Client: A loop tyrosine stands out among the many charged residues at this site on a PepSY domain-containing protein from unclassified Caldilineaceae. The target sequence is: MDGLQAVVTAKKQALKYFSDEGIRRLGLEELRYDENKNRWHVTLNFDLYLEDMDIFEAQPRKTKNIIVNDENGELVAIEDGTLK

My starting antibody Fv is: VH: DVQLQESGPSLVKPSQTLSLTCSVTGDSITSDPWSWIRKFPGNRLEYMGFVSPRGSAFYNPSLKSRISITRDTSKNQYYLDLNSVTTEDTATYYCANGLLSYWGQGTLVTVSA VL: DIVLTQSPATLSVTPGNSVSLSCRASQSIDMILHWYQQKSHESPRLLIKYAFIRESGIPSRFSGSGSGTDFTLSINSVETEDFGMYFCQQSPSILKTFGGGTKLEIK

In silico complex, binder last:
């Protein structure tokens, strides 16, 4: 898959994984290809609706690294995007 | 499972306050935001606002001077108050959770002299 | 406010045929759009969340697609129980808004 396809795939995986918490304001932060493992690392940032309900205080956006397989688009991992 | 049920009067006179109660079972009202939505004759839906898990509220700006959404955590209930109603406030009123995945059955409120 | 424009306003269909319903947003909302069905005298029922995720218990003949500003709800082989109102709803904004609805009726 190409990089644009990887971003769309990662966004869909994040929406599925966090669907019960509710994603708002989904954005792409970084895109990286791991040639050794044939994986895309897509760093997304977003607000979680159920955590962002107190709009009177600034809440940190969530940052997650969505790792997907290059050949089939399967979800490999969701990692904290602030970890490396 | 979460269940929501609206209660309150079905007829309100113009200039009065429309007051509704939503009773929530199957979850604590402090664990989620809780919403009010209304549907006008002609099938237009309007999001009215919510009360947050911390007890603060967000209101649709079109209603801001007239609306209040409050709660009583001991009864697991939350409330809608809409002041100074007119016939244009005639609608079916729904309570719902924050993600709008669970809805009450709805209650028709008619504003008529 | 994010305005959602649904088309057509009314869609007449013979049971067994397939249809597509359109929802257009006034600004990009990525994939954060939800579809509801409402039959007469019932509450709205969530069908599709986040443009493409079917809610639990929703028949597979319902599917959703789109991103950005243009979204589609597809119903393959419409059944008689599918007739009613369909609404889209956005949630990137804290002020949730609904489309004006599409009435699906028997031809």
């Amino acid at each position: 898959m190409d990089g644009l396809q990887a971003v769309v795939t990662a966004k869909k995986q994040a929406l599925k994984y966090f669907s019960d918490e509710g994603i708002r304001r989904l954005g792409l932060e970084e895109l990286r290809y791991d040639e050794n493992k044939n994986r895309w690392h897509v760093t997304l940032n977003f607000d979680l609706y159920l955590e962002d309900m107190d709009i009177f205080e600034a809440q940190p956006r969530k940052t997650k690294n969505i790792i997907v397989n290059d050949e089939n688009g399967e979800l490999v991992a969701i990692e904290d995007g602030t970890l490396k | 499972d979460v269940q929501l049920q609206e209660s309150g009067p079905s007829l309100v006179k113009p200039s009065q306050t429309l007051s509704l109660t939503c009773s929530v079972t199957g979850d604590s009202i402090t664990s989620d935001p809780w919403s009010w939505i209304r549907k006008f004759p002609g099938n237009r839906l309007e999001y009215m606002g919510f009360v947050s898990p911390r007890g603060s509220a967000f209101y649709n700006p079109s209603l801001k001077s007239r609306i209040s959404i409050t709660r009583d955590t001991s009864k697991n209930q939350y409330y809608l108050d809409l002041n100074s109603v007119t016939t244009e406030d005639t609608a079916t009123y729904y309570c719902a959770n924050g993600l709008l995945s669970y809805w009450g059955q709805g209650t028709l409120v008619t504003v008529s002299a | 406010d994010i305005v959602l424009t649904q088309s057509p306003a009314t869609l007449s269909v013979t049971p067994g045929n397939s249809v597509s319903l359109s929802c257009r947003a006034s600004q990009s909302i990525d994939m954060i759009l939800h579809w509801y069905q409402q039959k007469s005298h019932e509450s709205p029922r969530l069908l599709i969340k986040y443009a493409f995720i079917r809610e639990s218990g929703i028949p597979s003949r319902f599917s959703g697609s789109g991103s950005g500003t243009d979204f589609t709800l597809s119903i393959n082989s419409v059944e008689t129980e599918d007739f009613g109102m369909y609404f889209c709803q956005q949630s990137p904004s804290i002020l949730k808004t609904f489309g004006g609805g599409t009435k699906l009726e028997i031809k």

How does it sit?

Consultant: Every structure and binding outcome here is a computer prediction, not a measurement. Numbering runs sequentially along each chain; antibody residues carry VH or VL, and unlabelled ones are the target's. VH mostly meets the loop running from that tyrosine, Y49, to F56. VL covers the helical face from K11 to D20 and the loop through R24. This design is our template until a mutation improves on it.

Client: What does VH P33Y do in the first round?

Consultant: Predicted binding is about unchanged. In CDR-H1, the proline lies against L50 and M53, whereas tyrosine rests on Y49 and hydrogen-bonds to the D52 backbone. The VH R54 salt bridge to D54 and a bond to R24 disappear, so gains and losses may cancel. The template stays.

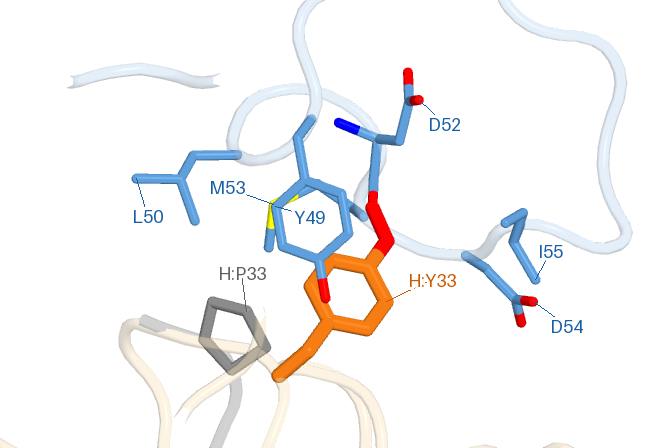
VH P33Y near target Y49, L50, D52 and M53, with the old side chain gray, the new one orange and target residues blue. Here and below, any dashes link polar atoms that lie close in one sampled model; a bond that most other predictions lack is treated as absent in the text.

Client: And VH F50L, in CDR-H2?

Consultant: The calculation finds little difference. Phenylalanine leans on M53, while the smaller leucine only grazes I55. The D54 salt bridge goes, and VH L99 gains G22. The ring seems dispensable in this setting, but we keep the template.

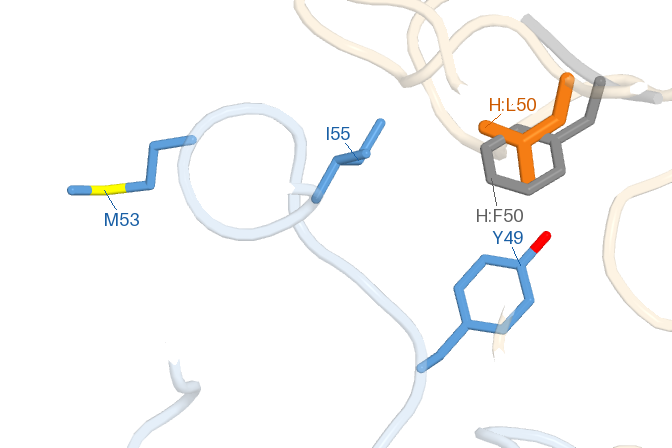
VH F50L with target Y49, M53 and I55.

Client: What about VL F52Y?

Consultant: Predicted binding is weaker. This CDR-L2 phenylalanine lies across K12 and K16, and tyrosine retains only K12. Lysine's long hydrocarbon stem makes a good surface for a ring, and the added hydroxyl may disturb that fit.

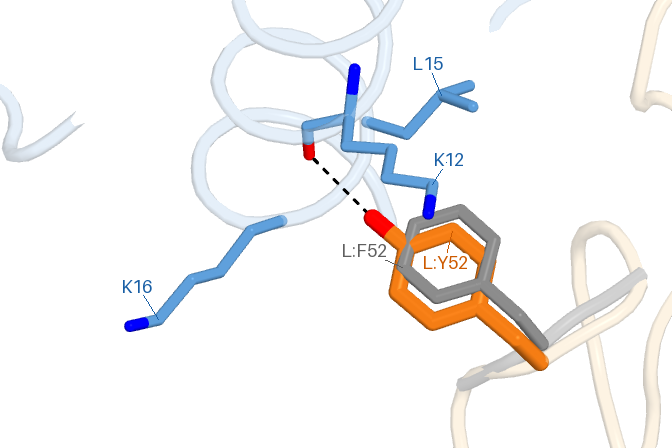
VL F52Y with target K12, L15 and K16.

Client: Suppose we combine VH D32N/VH P53K/VL I94L.

Consultant: That comes out ahead in the prediction and becomes the template. Where proline only brushes M53, VH K53 hydrogen-bonds to the L50 backbone. In CDR-L3, VL L94 trades I55 for R24 and Y49, linking both target loops. VH position 32 skims L50 either way, and VH G98 loses its bond to Y49. The new contacts plausibly help, but no single mutation can take the credit.

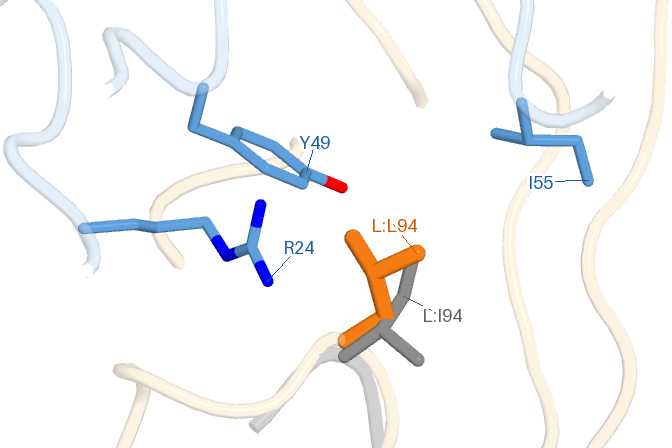
VL I94L with target R24, Y49 and I55.

Client: How does VH R54K/VL I32P/VL L94Y compare with that?

Consultant: Predicted binding is greatly reduced. VH K54 keeps the D54 salt bridge and adds one to E57. However, VL P32 gives up I23 and R24, and VL Y94 leaves R24 and Y49 for I55 and the D52 backbone. VL D30 and VL M31 also lose K11. The light chain's hold seems to loosen, though the blame cannot be apportioned.

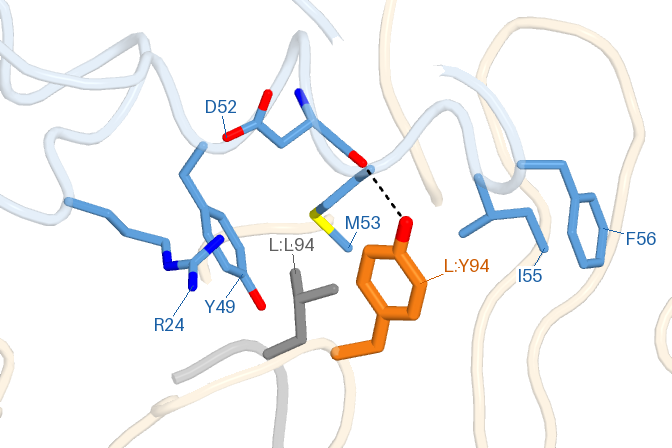
VL L94Y with target R24, Y49, D52 and I55.

Client: What happens with VH P33K?

Consultant: Predicted binding is improved, so this joins the template. Proline simply rests on Y49 and L50. Lysine stays against Y49, hydrogen-bonds to its backbone and forms a salt bridge with D52, while CDR-H2 gains bonds to the M53 and I55 backbones. A long, positive side chain appears to suit this acidic loop, supplying a charge pairing that tyrosine cannot.

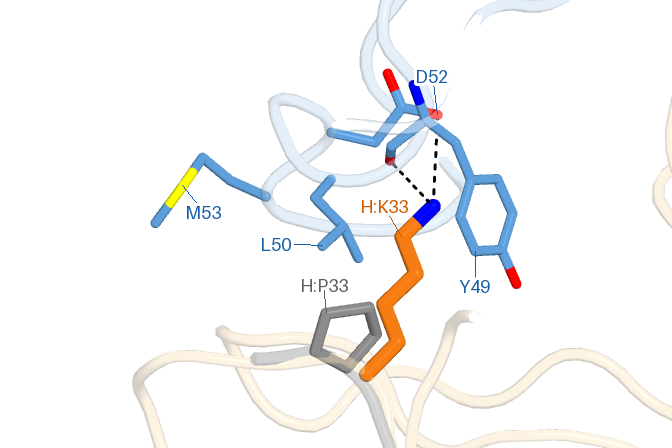
VH P33K with target Y49, L50, D52 and M53.

Client: And VL Y50M?

Consultant: The calculation strongly disfavors it. The CDR-L2 tyrosine covers L15 and S19 and hydrogen-bonds to the I23 backbone. With methionine, the model cannot place the binder reliably, so there are no new contacts to interpret. Losing both ring and hydroxyl is a plausible cause.

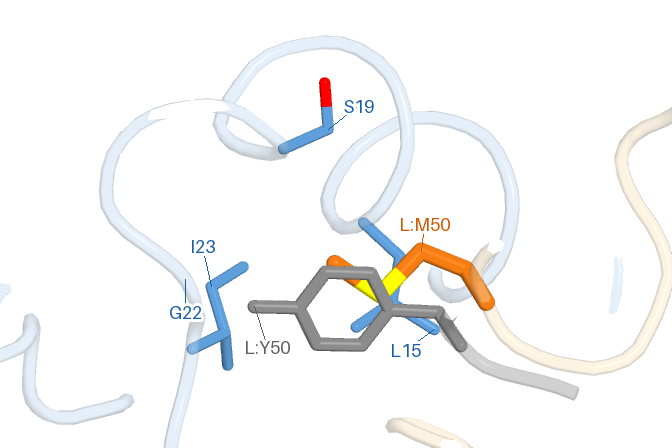
VL Y50M with target L15, S19, G22 and I23.

Client: How does VL L94W fare?

Consultant: It falls far behind in the prediction. Leucine nestles against R24 and Y49, but tryptophan hardly reaches either, and CDR-H2 loses bonds to the M53 backbone. The large, rigid ring probably fits poorly between the loops, consistent with tyrosine also leaving that spot.

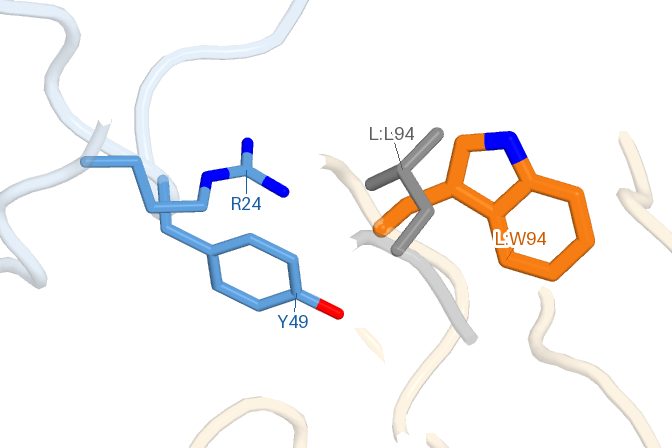
VL L94W with target R24 and Y49.

Client: What about VH L99F, in CDR-H3?

Consultant: Predicted binding is much weaker. Leucine sits against D20, Y49 and L50, while phenylalanine only brushes G22 and Y49. The VH K33 bond to Y49 and backbone bonds from CDR-H2 to M53 vanish too, suggesting that the extra bulk displaces the neighbouring loop.

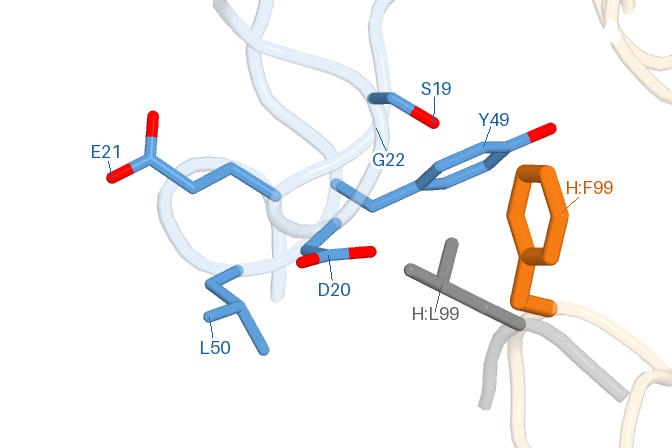
VH L99F with target D20, G22, Y49 and L50.

Client: Take VH S56N/VL S91D/VL K96I.

Consultant: The combination is disfavored by the calculation. VH S56 bonds to the I55 backbone and touches F56, but asparagine finds no lasting partner. VL D91 turns a faint contact with R24 into a salt bridge, and VL position 96 stays marginal, shifting from Y49 to R24. CDR-H2 also loses bonds to M53. Those losses may outweigh the new charge pair, although the mutations are not separated.

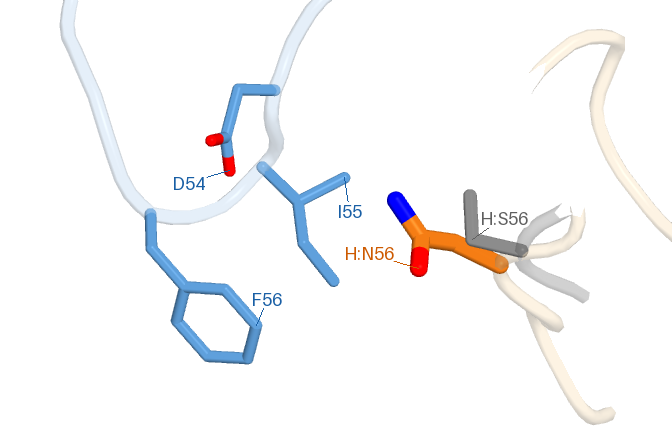
VH S56N with target D54, I55 and F56.

Client: And VL P92D?

Consultant: Predicted binding is stronger, and we carry it forward in the template. This CDR-L3 position keeps its backbone bond to R24, while aspartate adds a hydrogen bond to the R25 backbone. VL D30 also gains L26. A short polar side chain likely suits this exposed main chain. Despite the arginines nearby, it shows no salt bridge.

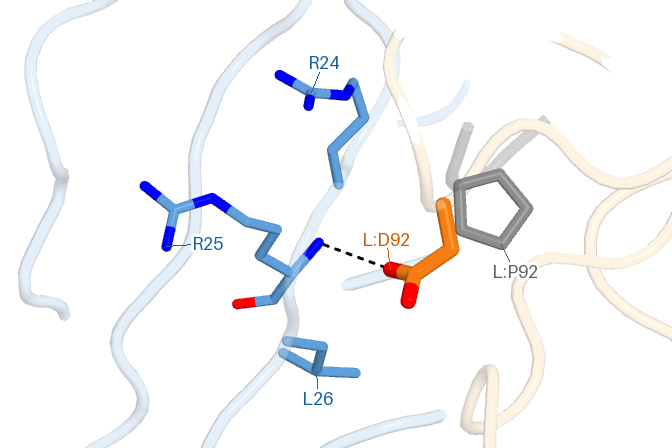
VL P92D with target R24, R25 and L26.

Client: What does VL D30A do?

Consultant: Predicted binding is reduced. The CDR-L1 aspartate forms a salt bridge with K11 and rests against L26; alanine retains just a trace of the L26 contact. Packing gained elsewhere apparently cannot replace that anchor.

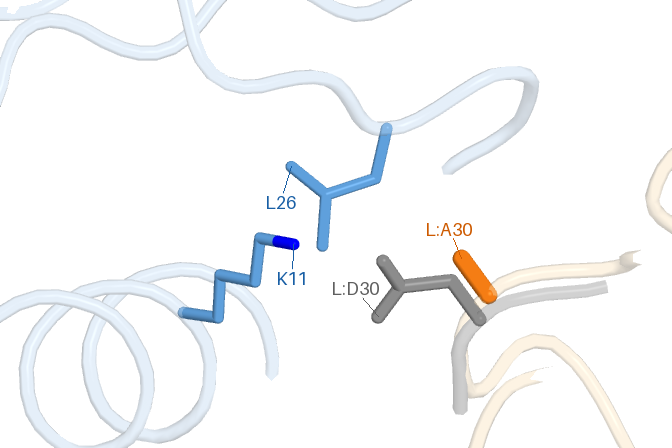
VL D30A with target K11 and L26.

Client: And VH R54Q?

Consultant: Predicted binding is essentially unchanged, so the template stands. By now the arginine only skims M53, D54 and E57, and glutamine is similarly loose beside D52, M53 and D54. The positive charge seems to contribute little in this template.

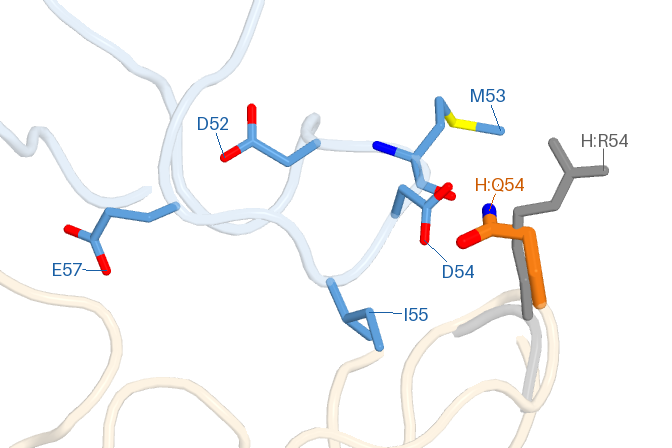
VH R54Q with target D52, M53, D54 and E57.

Client: How about VL Y50G?

Consultant: It comes out behind in the prediction. Glycine gives up S19, G22 and the I23 hydrogen bond, and scarcely meets L15. Both replacements therefore point to the value of tyrosine, though the contacts don't explain why glycine costs less than methionine.

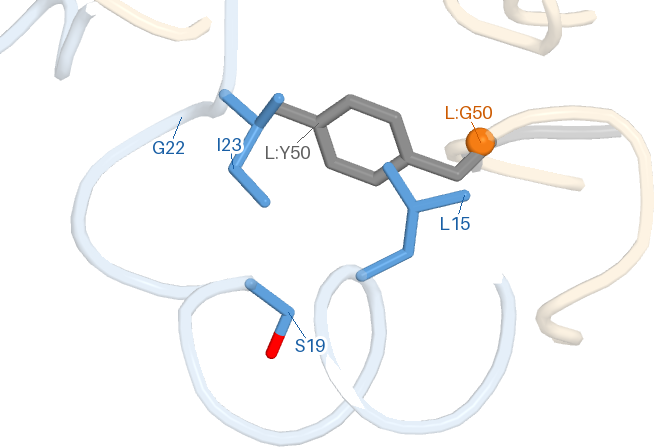
VL Y50G with target L15, S19, G22 and I23.

Client: What is the result of VL D92F?

Consultant: Predicted binding is sharply reduced. Phenylalanine lies against R25 and bonds to it backbone to backbone, but the R24 bond held by both proline and aspartate is gone. So is the VH K33 salt bridge to D52. The ring may shift the binder enough to disturb distant contacts.

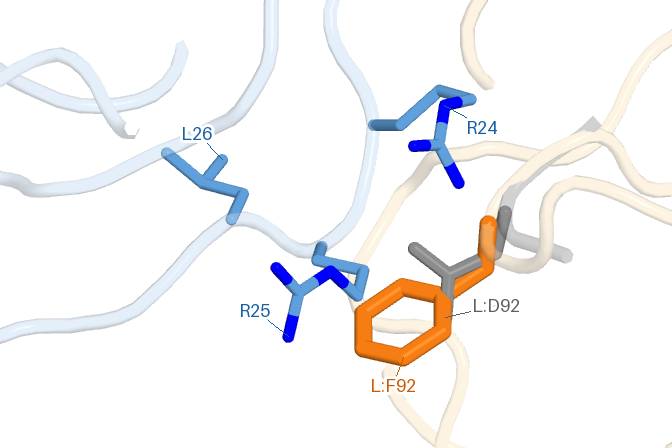
VL D92F with target R24, R25 and L26.

Client: Consider VH S52R/VH R54P/VL I53V.

Consultant: Predicted binding is weaker. VH R52, like the serine, makes only glancing contact around D52, and VH P54 loses even the arginine's light touch. The shorter VL V53 keeps K16 but drops L15, and VH K53 loses its L50 bond. Thinner helix packing or a reshaped CDR-H2 could each be responsible.

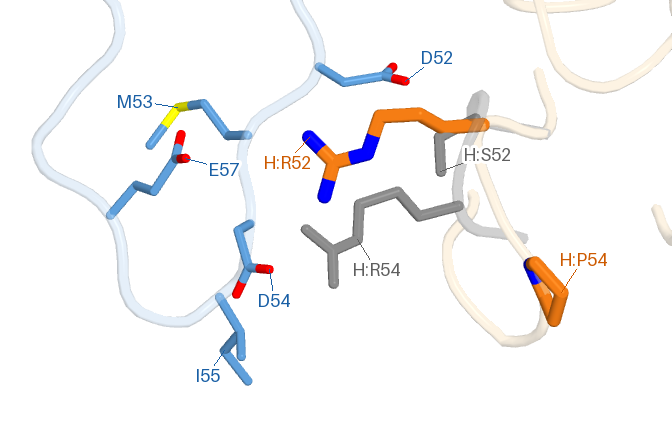
VH S52R/VH R54P with target D52, M53, D54 and E57.

Client: And VH N32I/VH F50I/VL D30Y?

Consultant: The calculation heavily disfavors it. VH I32 moves from the edge of L50 onto E51, VH I50 gives up Y49 and just grazes I55, and VL Y30 abandons K11 and L26 for R25. VH K33 finds other backbone partners but loses its Y49 bond and D52 salt bridge. Losing K11 echoes the alanine result, though any of these mutations may contribute.

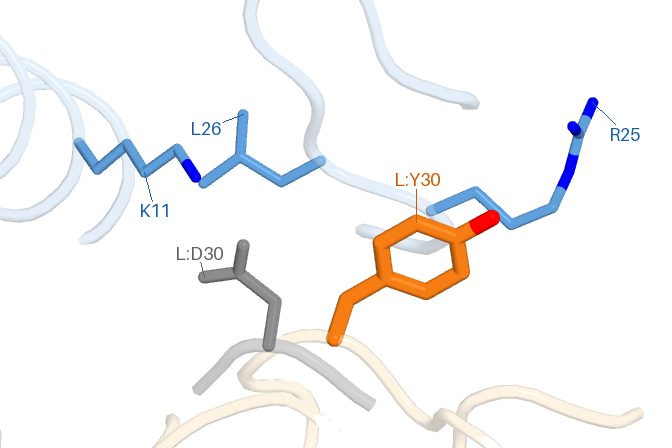
VL D30Y with target K11, R25 and L26.

Client: Which design is best overall?

Consultant: The template carrying VH D32N/VH P33K/VH P53K/VL P92D/VL I94L. Its predicted binding is much stronger than the starting design's, and the interface is modelled with confidence. Its sequence is: VH: DVQLQESGPSLVKPSQTLSLTCSVTGDSITSNKWSWIRKFPGNRLEYMGFVSKRGSAFYNPSLKSRISITRDTSKNQYYLDLNSVTTEDTATYYCANGLLSYWGQGTLVTVSA VL: DIVLTQSPATLSVTPGNSVSLSCRASQSIDMILHWYQQKSHESPRLLIKYAFIRESGIPSRFSGSGSGTDFTLSINSVETEDFGMYFCQQSDSLLKTFGGGTKLEIK

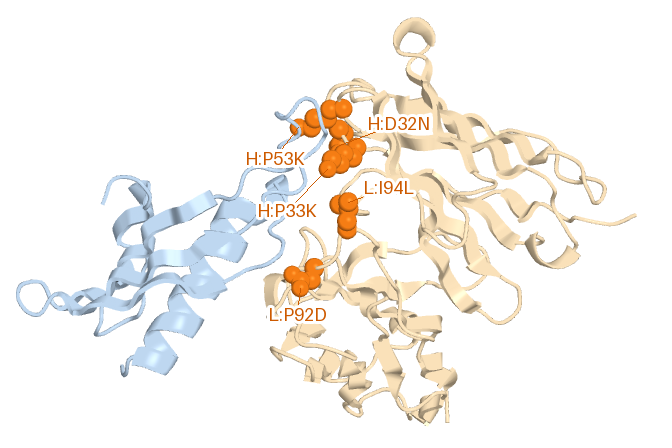
The whole final complex, with the target pale blue, the binder pale orange and side chains that differ from the start as orange spheres.

Client: So what does this target want from a binder?

Consultant: The predictions favor complementary charges around closely fitted hydrophobic contacts. On the acidic loop, they favor lysine at VH 33, reaching Y49 and D52. VH K53 bonds to the L50 backbone beside it, though its contribution is not isolated. Leucines suit VH 99, against D20 and L50, and VL 94, against R24 and Y49.

Along the helical face, they favor aspartate at VL 30 for K11, phenylalanine at VL 52 across K12 and K16, and tyrosine at VL 50, covering L15 and bonding to I23. VL M31, VL I53 and the VL K49 salt bridge to D20 complete that surface. At VL 92, aspartate suits the backbone of R24 and R25.

VH 54 tolerates glutamine, and VH 50 tolerates leucine in the starting design. The predictions argue against bulky aromatics at VH 99, VL 92 and VL 94, an added hydroxyl at VL 52, and removing either the VL Y50 ring or the VL D30 charge.